Scientist: The target is a toxin from Rheinheimera, possibly just one domain of it: MLTLQLSEQSKEDLTVIADFTLAEFGEYQAYIYYQQLLKMFDLLCTQPLLGKDCSDIRTGVRRIVHRSHCIYYRVKGDTLLILRILSRWQDPLAKLR

The starting nanobody, numbered sequentially along its chain, is: EVQLVESGGGVVQPGGSLRLSCVASRIPSDNYIIAWYRQTPGNQRDWLATIFFSGTKIYADSVKGRFTVSRDNAKNTVYLQMNSLRPEDTALYYCRDMLTSYWGQGTLVTVSS

Backbone model:
């Protein structure tokens, strides 16, 4: 089982998601969405190959879609590193350089 | 290893107040997303409040307006201020690090005459 780590950019992404979800759907829905997102992180720590290979963006990067967001991550040693959590409608090339 | 320690529980009369503390060892509290839960015997833990990295706070409807979560990074502590307590608030209160799924040991709050 890999150890979860969040990049500084992904921590900011989570903040934006929490604020947006709270504003649009209220507190309980924000809590539920966040819980589901964190459960997805746990799943990736046990099954890191679940995400799709995104070598066209950056070597070693994988992505998985979770509802309205894409989680971009890679494995580094025994660490699952969450790189970005972007809206499904954002351009990943502009965000992942 | 991250360790969370709750404290501040006790016995209080209806209408009273308590402040619970959740101290995070070894790492500044602004590196956590901390949620408060409570549990009565035979039931699942109920979510109460969450404080995010930015200080954004969300509350369950059952406690909104009565409970306030806050963070003091200098002390690596997250607080739950509980006001206007009712007998139904009697429970074991837990804090949880949402990123690592670690739980504290719980602190007992009893609201009774």
């Amino acid at each position: 089982m890999l150890t979860l780590q969040l990049s500084e950019q992904s921590k900011e992404d989570l903040t934006v998601i929490a604020d947006f979800t709270l504003a649009e759907f209220g507190e309980y829905q924000a809590y539920i969405y966040y819980q589901q997102l964190l459960k997805m992180f746990d799943l990736l720590c046990t099954q890191p190959l679940l995400g799709k290979d995104c070598s066209d963006i950056r070597t070693g990067v994988r992505r998985i879609v979770h509802r309205s967001h894409c989680i971009y991550y890679r494995v580094k040693g025994d660490t699952l590193l969450i790189l970005r959590i972007l809206s499904r409608w954002q351009d990943p090339l502009a965000k992942l350089r | 290893e991250v360790q969370l320690v709750e404290s501040g529980g006790g016995v209080v009369q209806p209408g009273g107040s308590l402040r619970l503390s959740c101290v995070a060892s070894r790492i500044p509290s602004d590196n956590y997303i901390i949620a408060w839960y409570r549990q009565t015997p035979g039931n699942q833990r109920d979510w109460l409040a969450t404080i995010f990295f930015s200080g954004t706070k969300i509350y369950a409807d059952s406690v909104k307006g009565r409970f306030t979560v806050s963070r003091d990074n200098a002390k690596n502590t997250v607080y739950l201020q509980m006001n206007s307590l009712r007998p139904e608030d009697t429970a074991l209160y837990y804090c949880r690090d949402m990123l690592t799924s670690y739980w504290g040991q719980g602190t007992l709050v009893t609201v009774s005459s």

Colleague: All the structures and binding outcomes we discuss are computed, not measured.

Scientist: What does N31D+I58L do, in the binder's CDR1 and CDR2?

Colleague: It is predicted to weaken binding. In the starting design, Asn31 hydrogen-bonds to the target's Lys11, and Ile58 rests against the target's Leu22, Glu27, Ala30 and Tyr31. The variant has no reliable pose, so its contacts can't tell us which mutation is responsible. The starting design remains the incumbent.

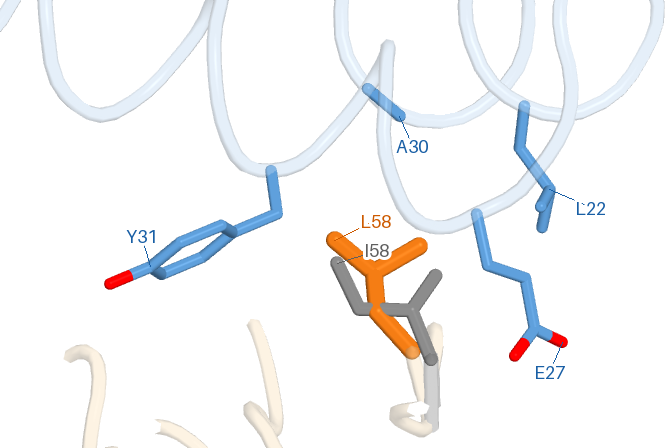
I58L beside the target's Leu22, Glu27, Ala30 and Tyr31, with the old side chain in gray, the new one in orange and target residues in blue. In every panel, a dashed line is a polar contact in that particular model; a bond that most other predictions lack is treated as absent in the text.

Scientist: And Y59D, in CDR2?

Colleague: That is computed to be strongly unfavorable. The binder's Tyr59 makes a backbone hydrogen bond to the target's Glu27, and with aspartate the binder can't be placed with confidence. A negative charge so near that glutamate may be repelled, though this is only an inference.

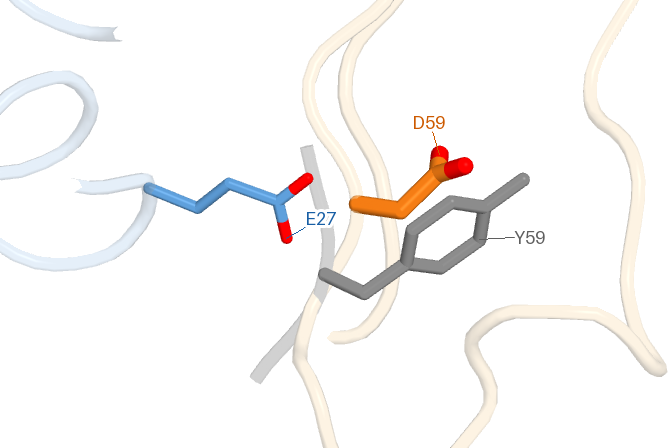
Y59D with the target's Glu27.

Scientist: How about S54H+K57Y+I58G+L99D, across CDR2 and CDR3?

Colleague: Expect a much weaker binder. In the incumbent, Ser54 lies against the target's Thr15, Lys57 grazes its Leu22 and Glu27, and Leu99 meets its Leu6. No dependable pose emerges for the variant. Stripping away the Ile58 side chain and putting a charge beside a target leucine are both plausible costs, but the mutations can't be separated.

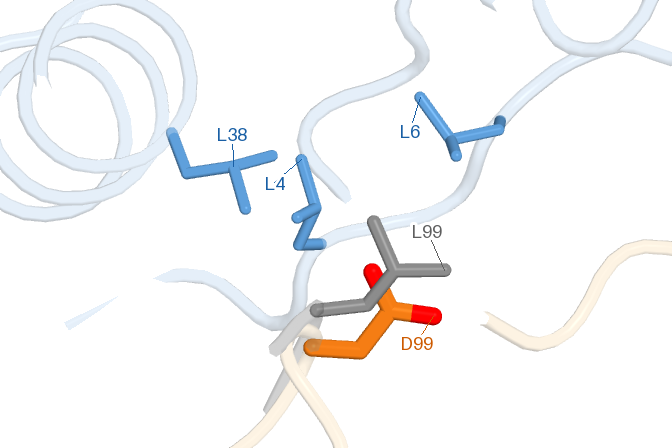
L99D, with the variant laid onto the earlier design's pose, near the target's Leu4, Leu6 and Leu38.

Scientist: What about N31T+F52Q, in CDR1 and CDR2?

Colleague: The pair is predicted to weaken binding greatly, and the pose is uncertain. It replaces the asparagine that bonds to the target's Lys11, and the Phe52 ring that sits against the target's Ala18 and Tyr34. Polar glutamine may suit that nonpolar surface poorly, but either mutation could contribute.

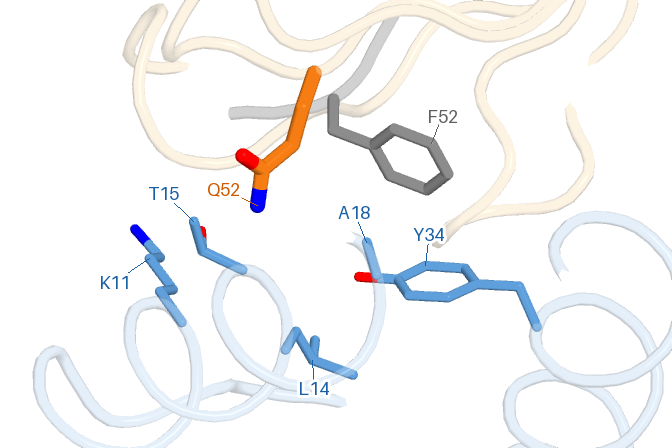
F52Q, with the variant laid onto the earlier design's pose, among the target's Lys11, Leu14, Thr15, Ala18 and Tyr34.

Scientist: How does P28T+D30S+F53Y+I58L fare, in those same loops?

Colleague: It is predicted to strengthen binding greatly, and becomes the incumbent. The binder's Leu58 keeps the target's Leu22, Ala30 and Tyr31, trading Glu27 for Tyr34. Tyr53 gives up the contacts Phe53 had with the target's Lys11 and Leu14, and positions 28 and 30 have no lasting contact before or after.

Elsewhere, the binder's Tyr32 now leans on the target's Lys11 and hydrogen-bonds to its backbone, and Thr50 bonds to the target's Tyr34, while Met98 loses the target's Leu38. The loops may be settling differently, but no single mutation earns the credit, and I58L also appeared in a variant that fared poorly.

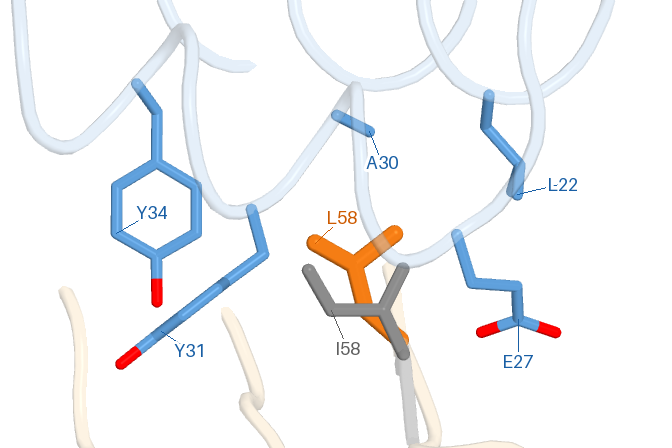
I58L among the target's Leu22, Glu27, Ala30, Tyr31 and Tyr34.

Scientist: What happens with Y53G+S101G, in CDR2 and CDR3?

Colleague: It is computed to be highly unfavorable. Neither binder residue touches the target consistently in the incumbent, and the variant has no trustworthy pose, so contacts don't explain this. Glycine allows more backbone freedom, which could loosen either loop.

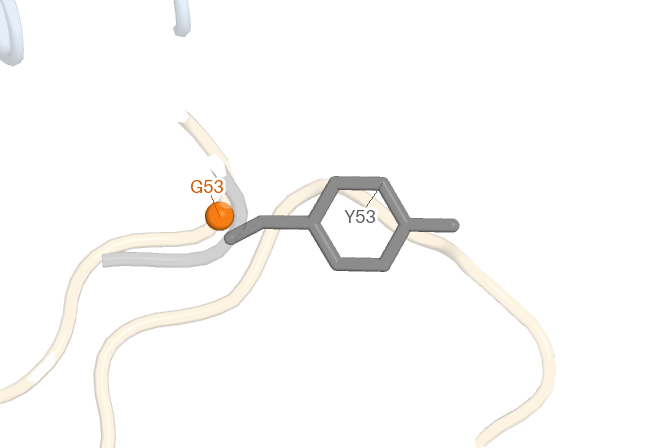
Y53G, with the variant laid onto the earlier design's pose and no target residue close enough to draw.

Scientist: And M98D+S101G, both in CDR3?

Colleague: This variant is expected to be a stronger binder, and takes over as incumbent. Met98 lay against the target's Tyr34 and Gln35. Asp98 hydrogen-bonds to both while staying against the tyrosine, and position 101 still has no regular contact. A carboxylate is a good acceptor for hydroxyl and amide groups, which could explain the gain, although M98D isn't tested alone.

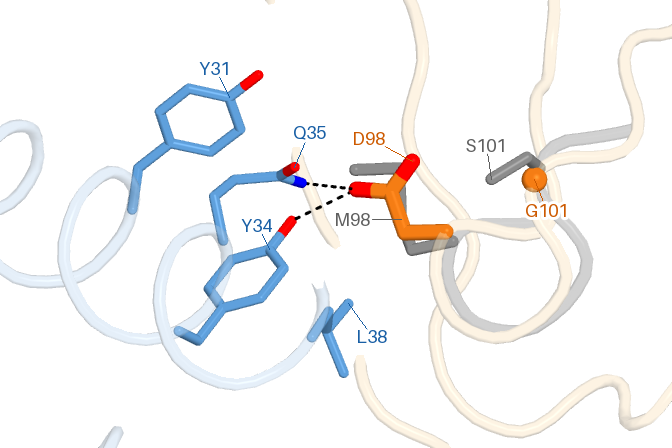
M98D+S101G with the target's Tyr31, Tyr34, Gln35 and Leu38.

Scientist: What does Y53G do by itself?

Colleague: It is predicted to weaken binding sharply. Neither tyrosine nor glycine holds a contact there, but the surroundings change. The binder's Tyr32 stops leaning on the target's Lys11, Trp47 leaves the target's Tyr28, and Thr50 loses its bond to the target's Tyr34. The binder's Ser29 gains a bond to the target's Glu8, and Asn31 and Leu99 reach its Lys11, apparently without compensating. I infer that Tyr53 supports the loops that do the binding.

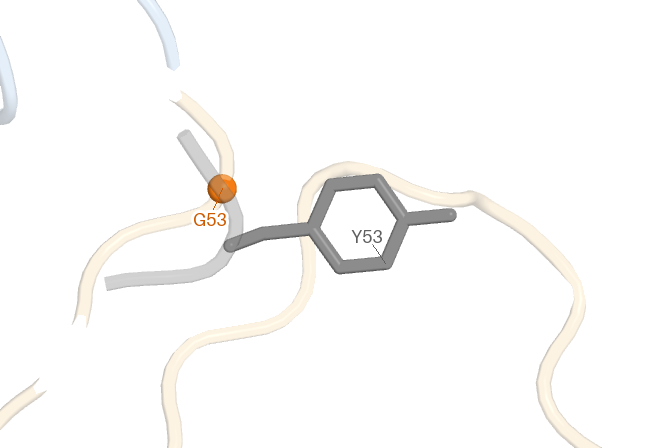
Y53G, with no target residue near enough to be drawn.

Scientist: How about Y32N, in CDR1?

Colleague: That is computed to be unfavorable. The binder's Tyr32 lies along the target's Lys11, hydrogen-bonding to its backbone and to Thr15. Asparagine keeps none of this, probably because it is too short. The binder's Thr50 also loses the target's Tyr34, and Trp47 its Tyr28, though Asp98 picks up its Leu38.

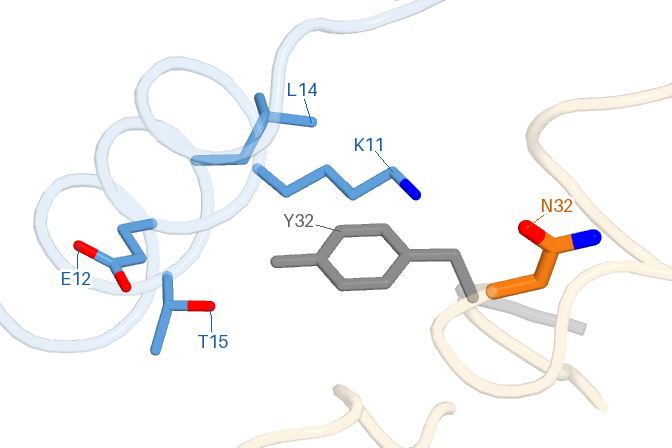
Y32N near the target's Lys11, Glu12, Leu14 and Thr15.

Scientist: What comes of I33P+L99G, in CDR1 and CDR3?

Colleague: A far weaker binder is expected. Ile33 touched the target's Tyr34 and Leu38, and proline keeps only Tyr34. Leu99 nestled against the target's Leu4 and Leu6, which glycine merely brushes. The pose shifts, breaking the bonds from the binder's Thr50 and Asp98 to the target's Tyr34 and Gln35, respectively. Lost hydrophobic surface and altered backbone geometry could both contribute.

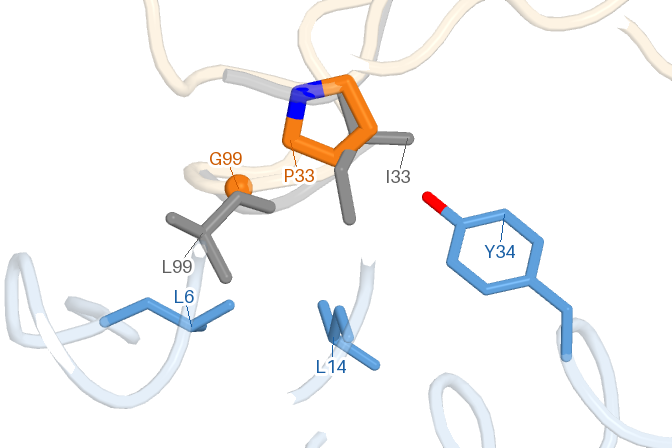
I33P+L99G, with the old binder laid onto the new pose, beside the target's Leu6, Leu14 and Tyr34.

Scientist: And Y59H+D98E, in CDR2 and CDR3?

Colleague: Predicted binding is essentially unchanged, so the incumbent stays. The binder's His59 keeps the backbone bond to the target's Glu27, and Glu98 bonds to the target's Tyr34 and Gln35 as aspartate did. The longer acid seems able to do the same job.

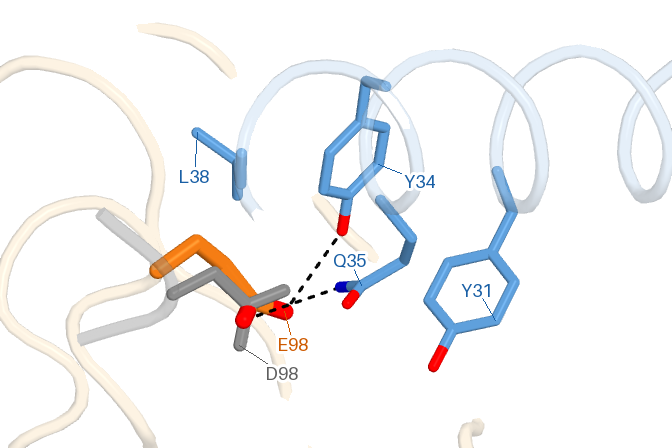
D98E with the target's Tyr31, Tyr34, Gln35 and Leu38.

Scientist: What about Y32F, in CDR1?

Colleague: It is predicted to strengthen binding, and is carried forward as the incumbent. Without the hydroxyl, the binder gives up the hydrogen bonds to the target's Lys11 backbone and Thr15. The ring stays against Lys11 and now meets the target's Leu14, while the binder's Phe52 gains Thr15. Together with Y32N, this suggests the site values a hydrophobic ring more than hydrogen bonds. The lysine's long carbon chain can serve as nonpolar surface.

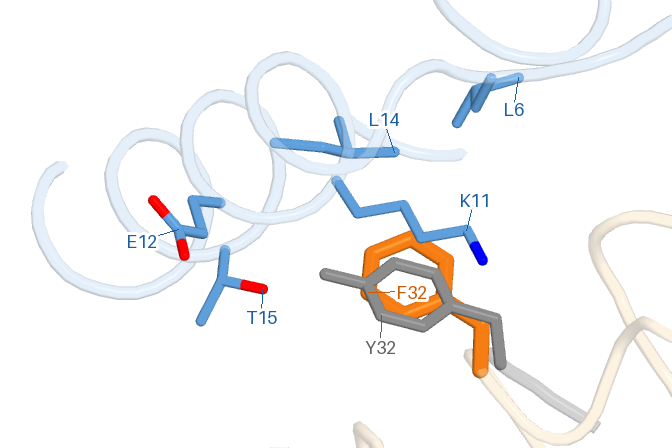
Y32F among the target's Leu6, Lys11, Glu12, Leu14 and Thr15.

Scientist: How does Y59L+D98E compare?

Colleague: It is computed to be about neutral, and isn't kept. Glu98 again bonds to the target's Tyr34 and Gln35, and Leu59 retains the bond to its Glu27, which needs only the binder's main chain. The binder's Tyr37 and Phe52 add contact with the target's Tyr31 and Leu14, respectively, with no clear benefit.

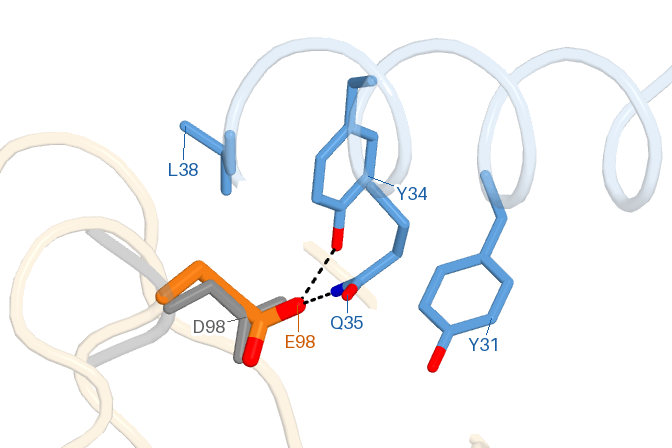
D98E beside the target's Tyr31, Tyr34, Gln35 and Leu38.

Scientist: And L99V, in CDR3?

Colleague: Binding is expected to stay about the same, and the incumbent stands. Valine touches the target's Leu6 as leucine did, so a smaller hydrophobic side chain appears sufficient. The binder's Thr56 no longer presses against the target's Asp19, at no evident cost.

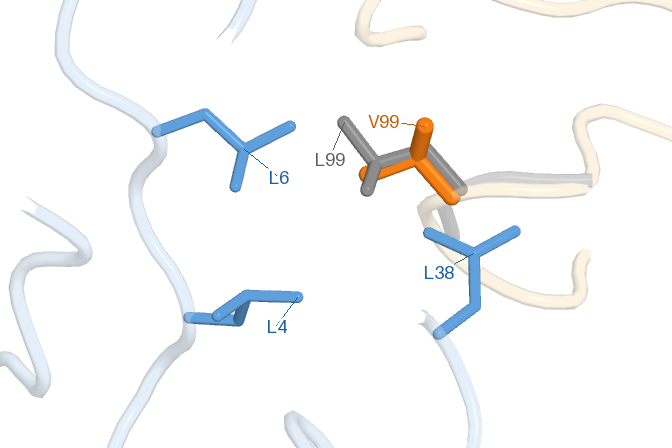
L99V with the target's Leu4, Leu6 and Leu38.

Scientist: What does S29T do, in CDR1?

Colleague: It makes no real difference to predicted binding, so Ser29 stays. Neither residue has a persistent contact with the target, and the extra methyl group seems to have little to act on.

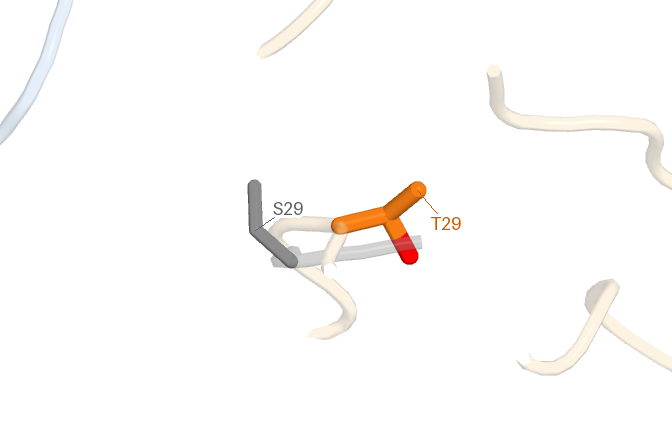
S29T, with no target residue within drawing range.

Scientist: How about F52A+Y59Q, both in CDR2?

Colleague: That is computed to be very unfavorable, with no convincing pose. The binder's Phe52 covers the target's Thr15, Ala18 and Tyr34, which alanine is too small to span, and Tyr59 supplies the backbone bond to its Glu27. Since position 59 tolerated histidine and leucine, I suspect the missing ring, but F52A isn't isolated.

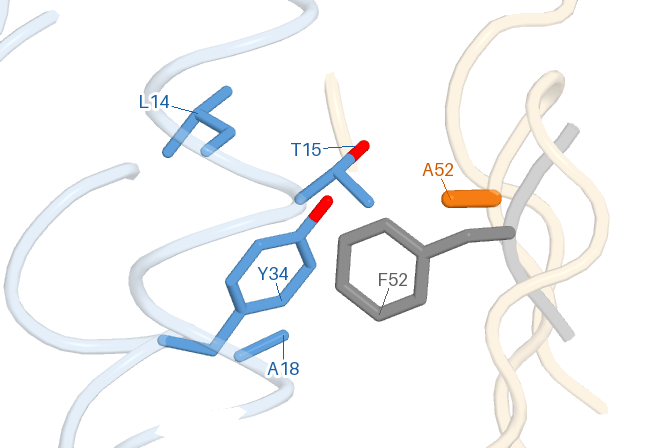
F52A near the target's Leu14, Thr15, Ala18 and Tyr34.

Scientist: And T50I, also in CDR2?

Colleague: It is predicted to weaken binding substantially. Isoleucine still touches the target's Tyr34 but has no hydroxyl to bond with it as threonine did. The binder's Phe32 also loses the target's Lys11 and Leu14, and Trp47 its Tyr28, while Asn31 and Asp98 gain its Lys11 and Leu38, respectively. The missing bond, the extra bulk or both may disturb the fit.

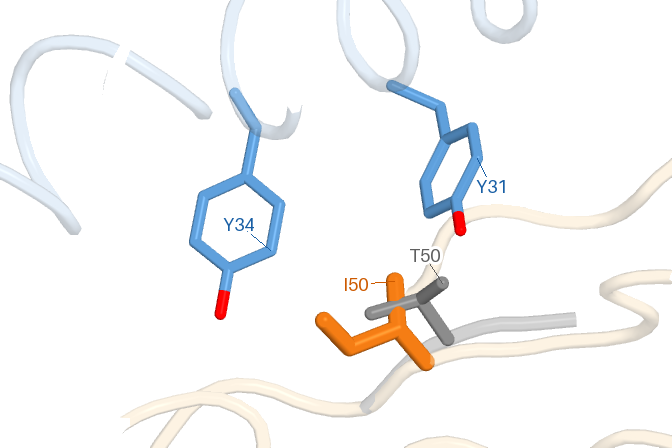
T50I with the target's Tyr31 and Tyr34.

Scientist: What happens with S29T+T50A+Y59V+L99G, spread over all three loops?

Colleague: The variant is expected to be a weaker binder. The pose moves, and Ala50 only skims the target's Tyr34, without threonine's hydrogen bond. Val59 loses the bond to the target's Glu27 and grazes its Tyr31. Gly99 swaps side-chain contact with the target's Leu6 for a bond between backbones, and Thr29 now bonds to its Glu8. Among other rearrangements, the binder's Phe32 leaves the target's Lys11 and Leu14. The new bonds apparently don't cover the losses, and no one mutation can be blamed.

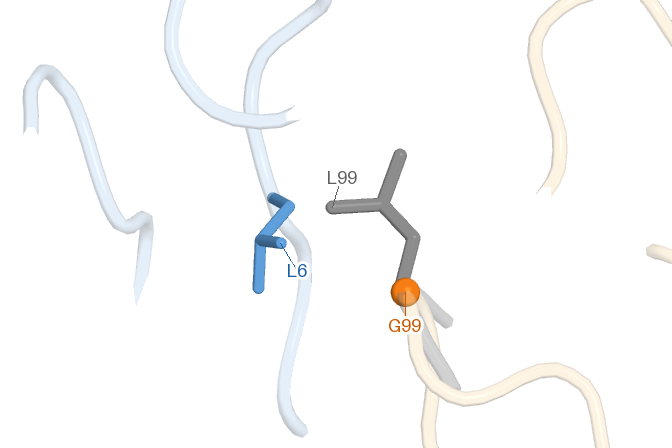
L99G, with the old binder laid onto the new pose, beside the target's Leu6.

Scientist: What about K57N, in CDR2?

Colleague: It is computed to be strongly unfavorable. Both side chains have only glancing contact with the target's Leu22 and Glu27, so local contacts don't explain it. Farther off, the binder's Phe32 loses the target's Lys11 and Leu14, and Thr50 its bond to the target's Tyr34, despite new contacts from Tyr53, Leu58 and Asp98. Lysine may support the loop or offer long-range attraction to the target's Glu27, but that is conjecture.

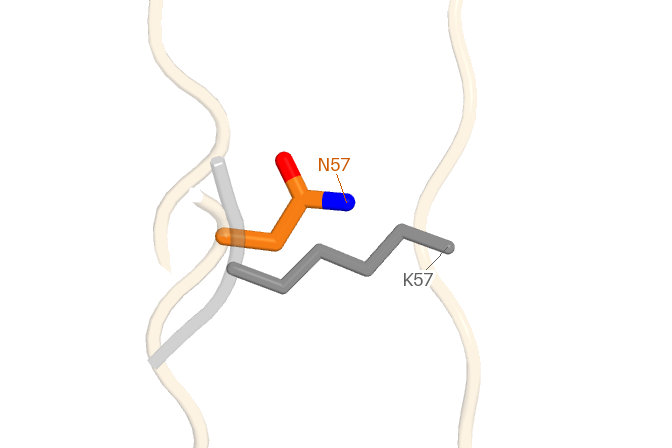
K57N, with no target residue close enough to show.

Scientist: Which design comes out best overall?

Colleague: The one carrying P28T+D30S+Y32F+F53Y+I58L+M98D+S101G. It is expected to be a far stronger binder than the starting design, and its interface is predicted with confidence. Its sequence is: EVQLVESGGGVVQPGGSLRLSCVASRITSSNFIIAWYRQTPGNQRDWLATIFYSGTKLYADSVKGRFTVSRDNAKNTVYLQMNSLRPEDTALYYCRDDLTGYWGQGTLVTVSS

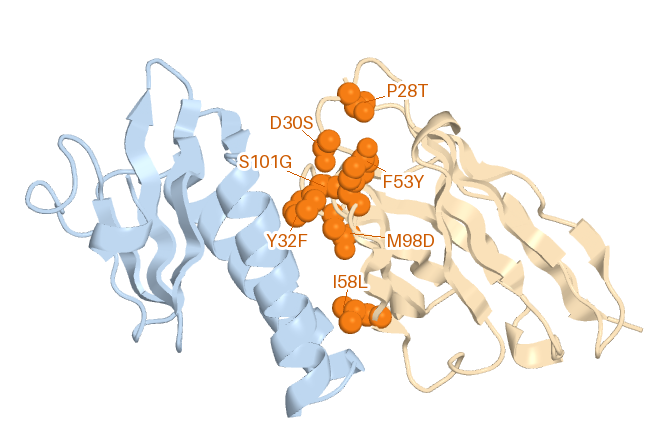
The whole final complex, with the target in pale blue, the binder in pale orange and side chains that differ from the start as orange spheres.

Scientist: So what does this target want from a binder?

Colleague: The predictions favor hydrophobic cover for its helical face, with a few well-placed polar groups. The target's Tyr34 is central, met by the binder's Ile33, Thr50, Phe52, Leu58 and Asp98. On the binder, they favor a small hydroxyl-bearing side chain at 50, aromatic rings at 52 and 32, with phenylalanine over tyrosine at 32, and an aliphatic residue at 58. Either acid serves at 98, facing the target's Tyr34 and Gln35, and leucine or valine at 99, facing its strand residue Leu6.

Around these, the favored design keeps framework Tyr37 and Trp47 against the target's Tyr31, Thr56 bonded to its Asp19, and both the backbone of residue 59 and a Lys64 salt bridge on its Glu27, though most of those aren't tested by mutation. The predictions argue against aspartate at 59, asparagine at 32 and isoleucine at 50 and, less cleanly, against removing the ring at 52 or the side chain at 99. They also favor keeping Tyr53 and Lys57, whose replacement is computed to be costly even though they have little direct contact with the target.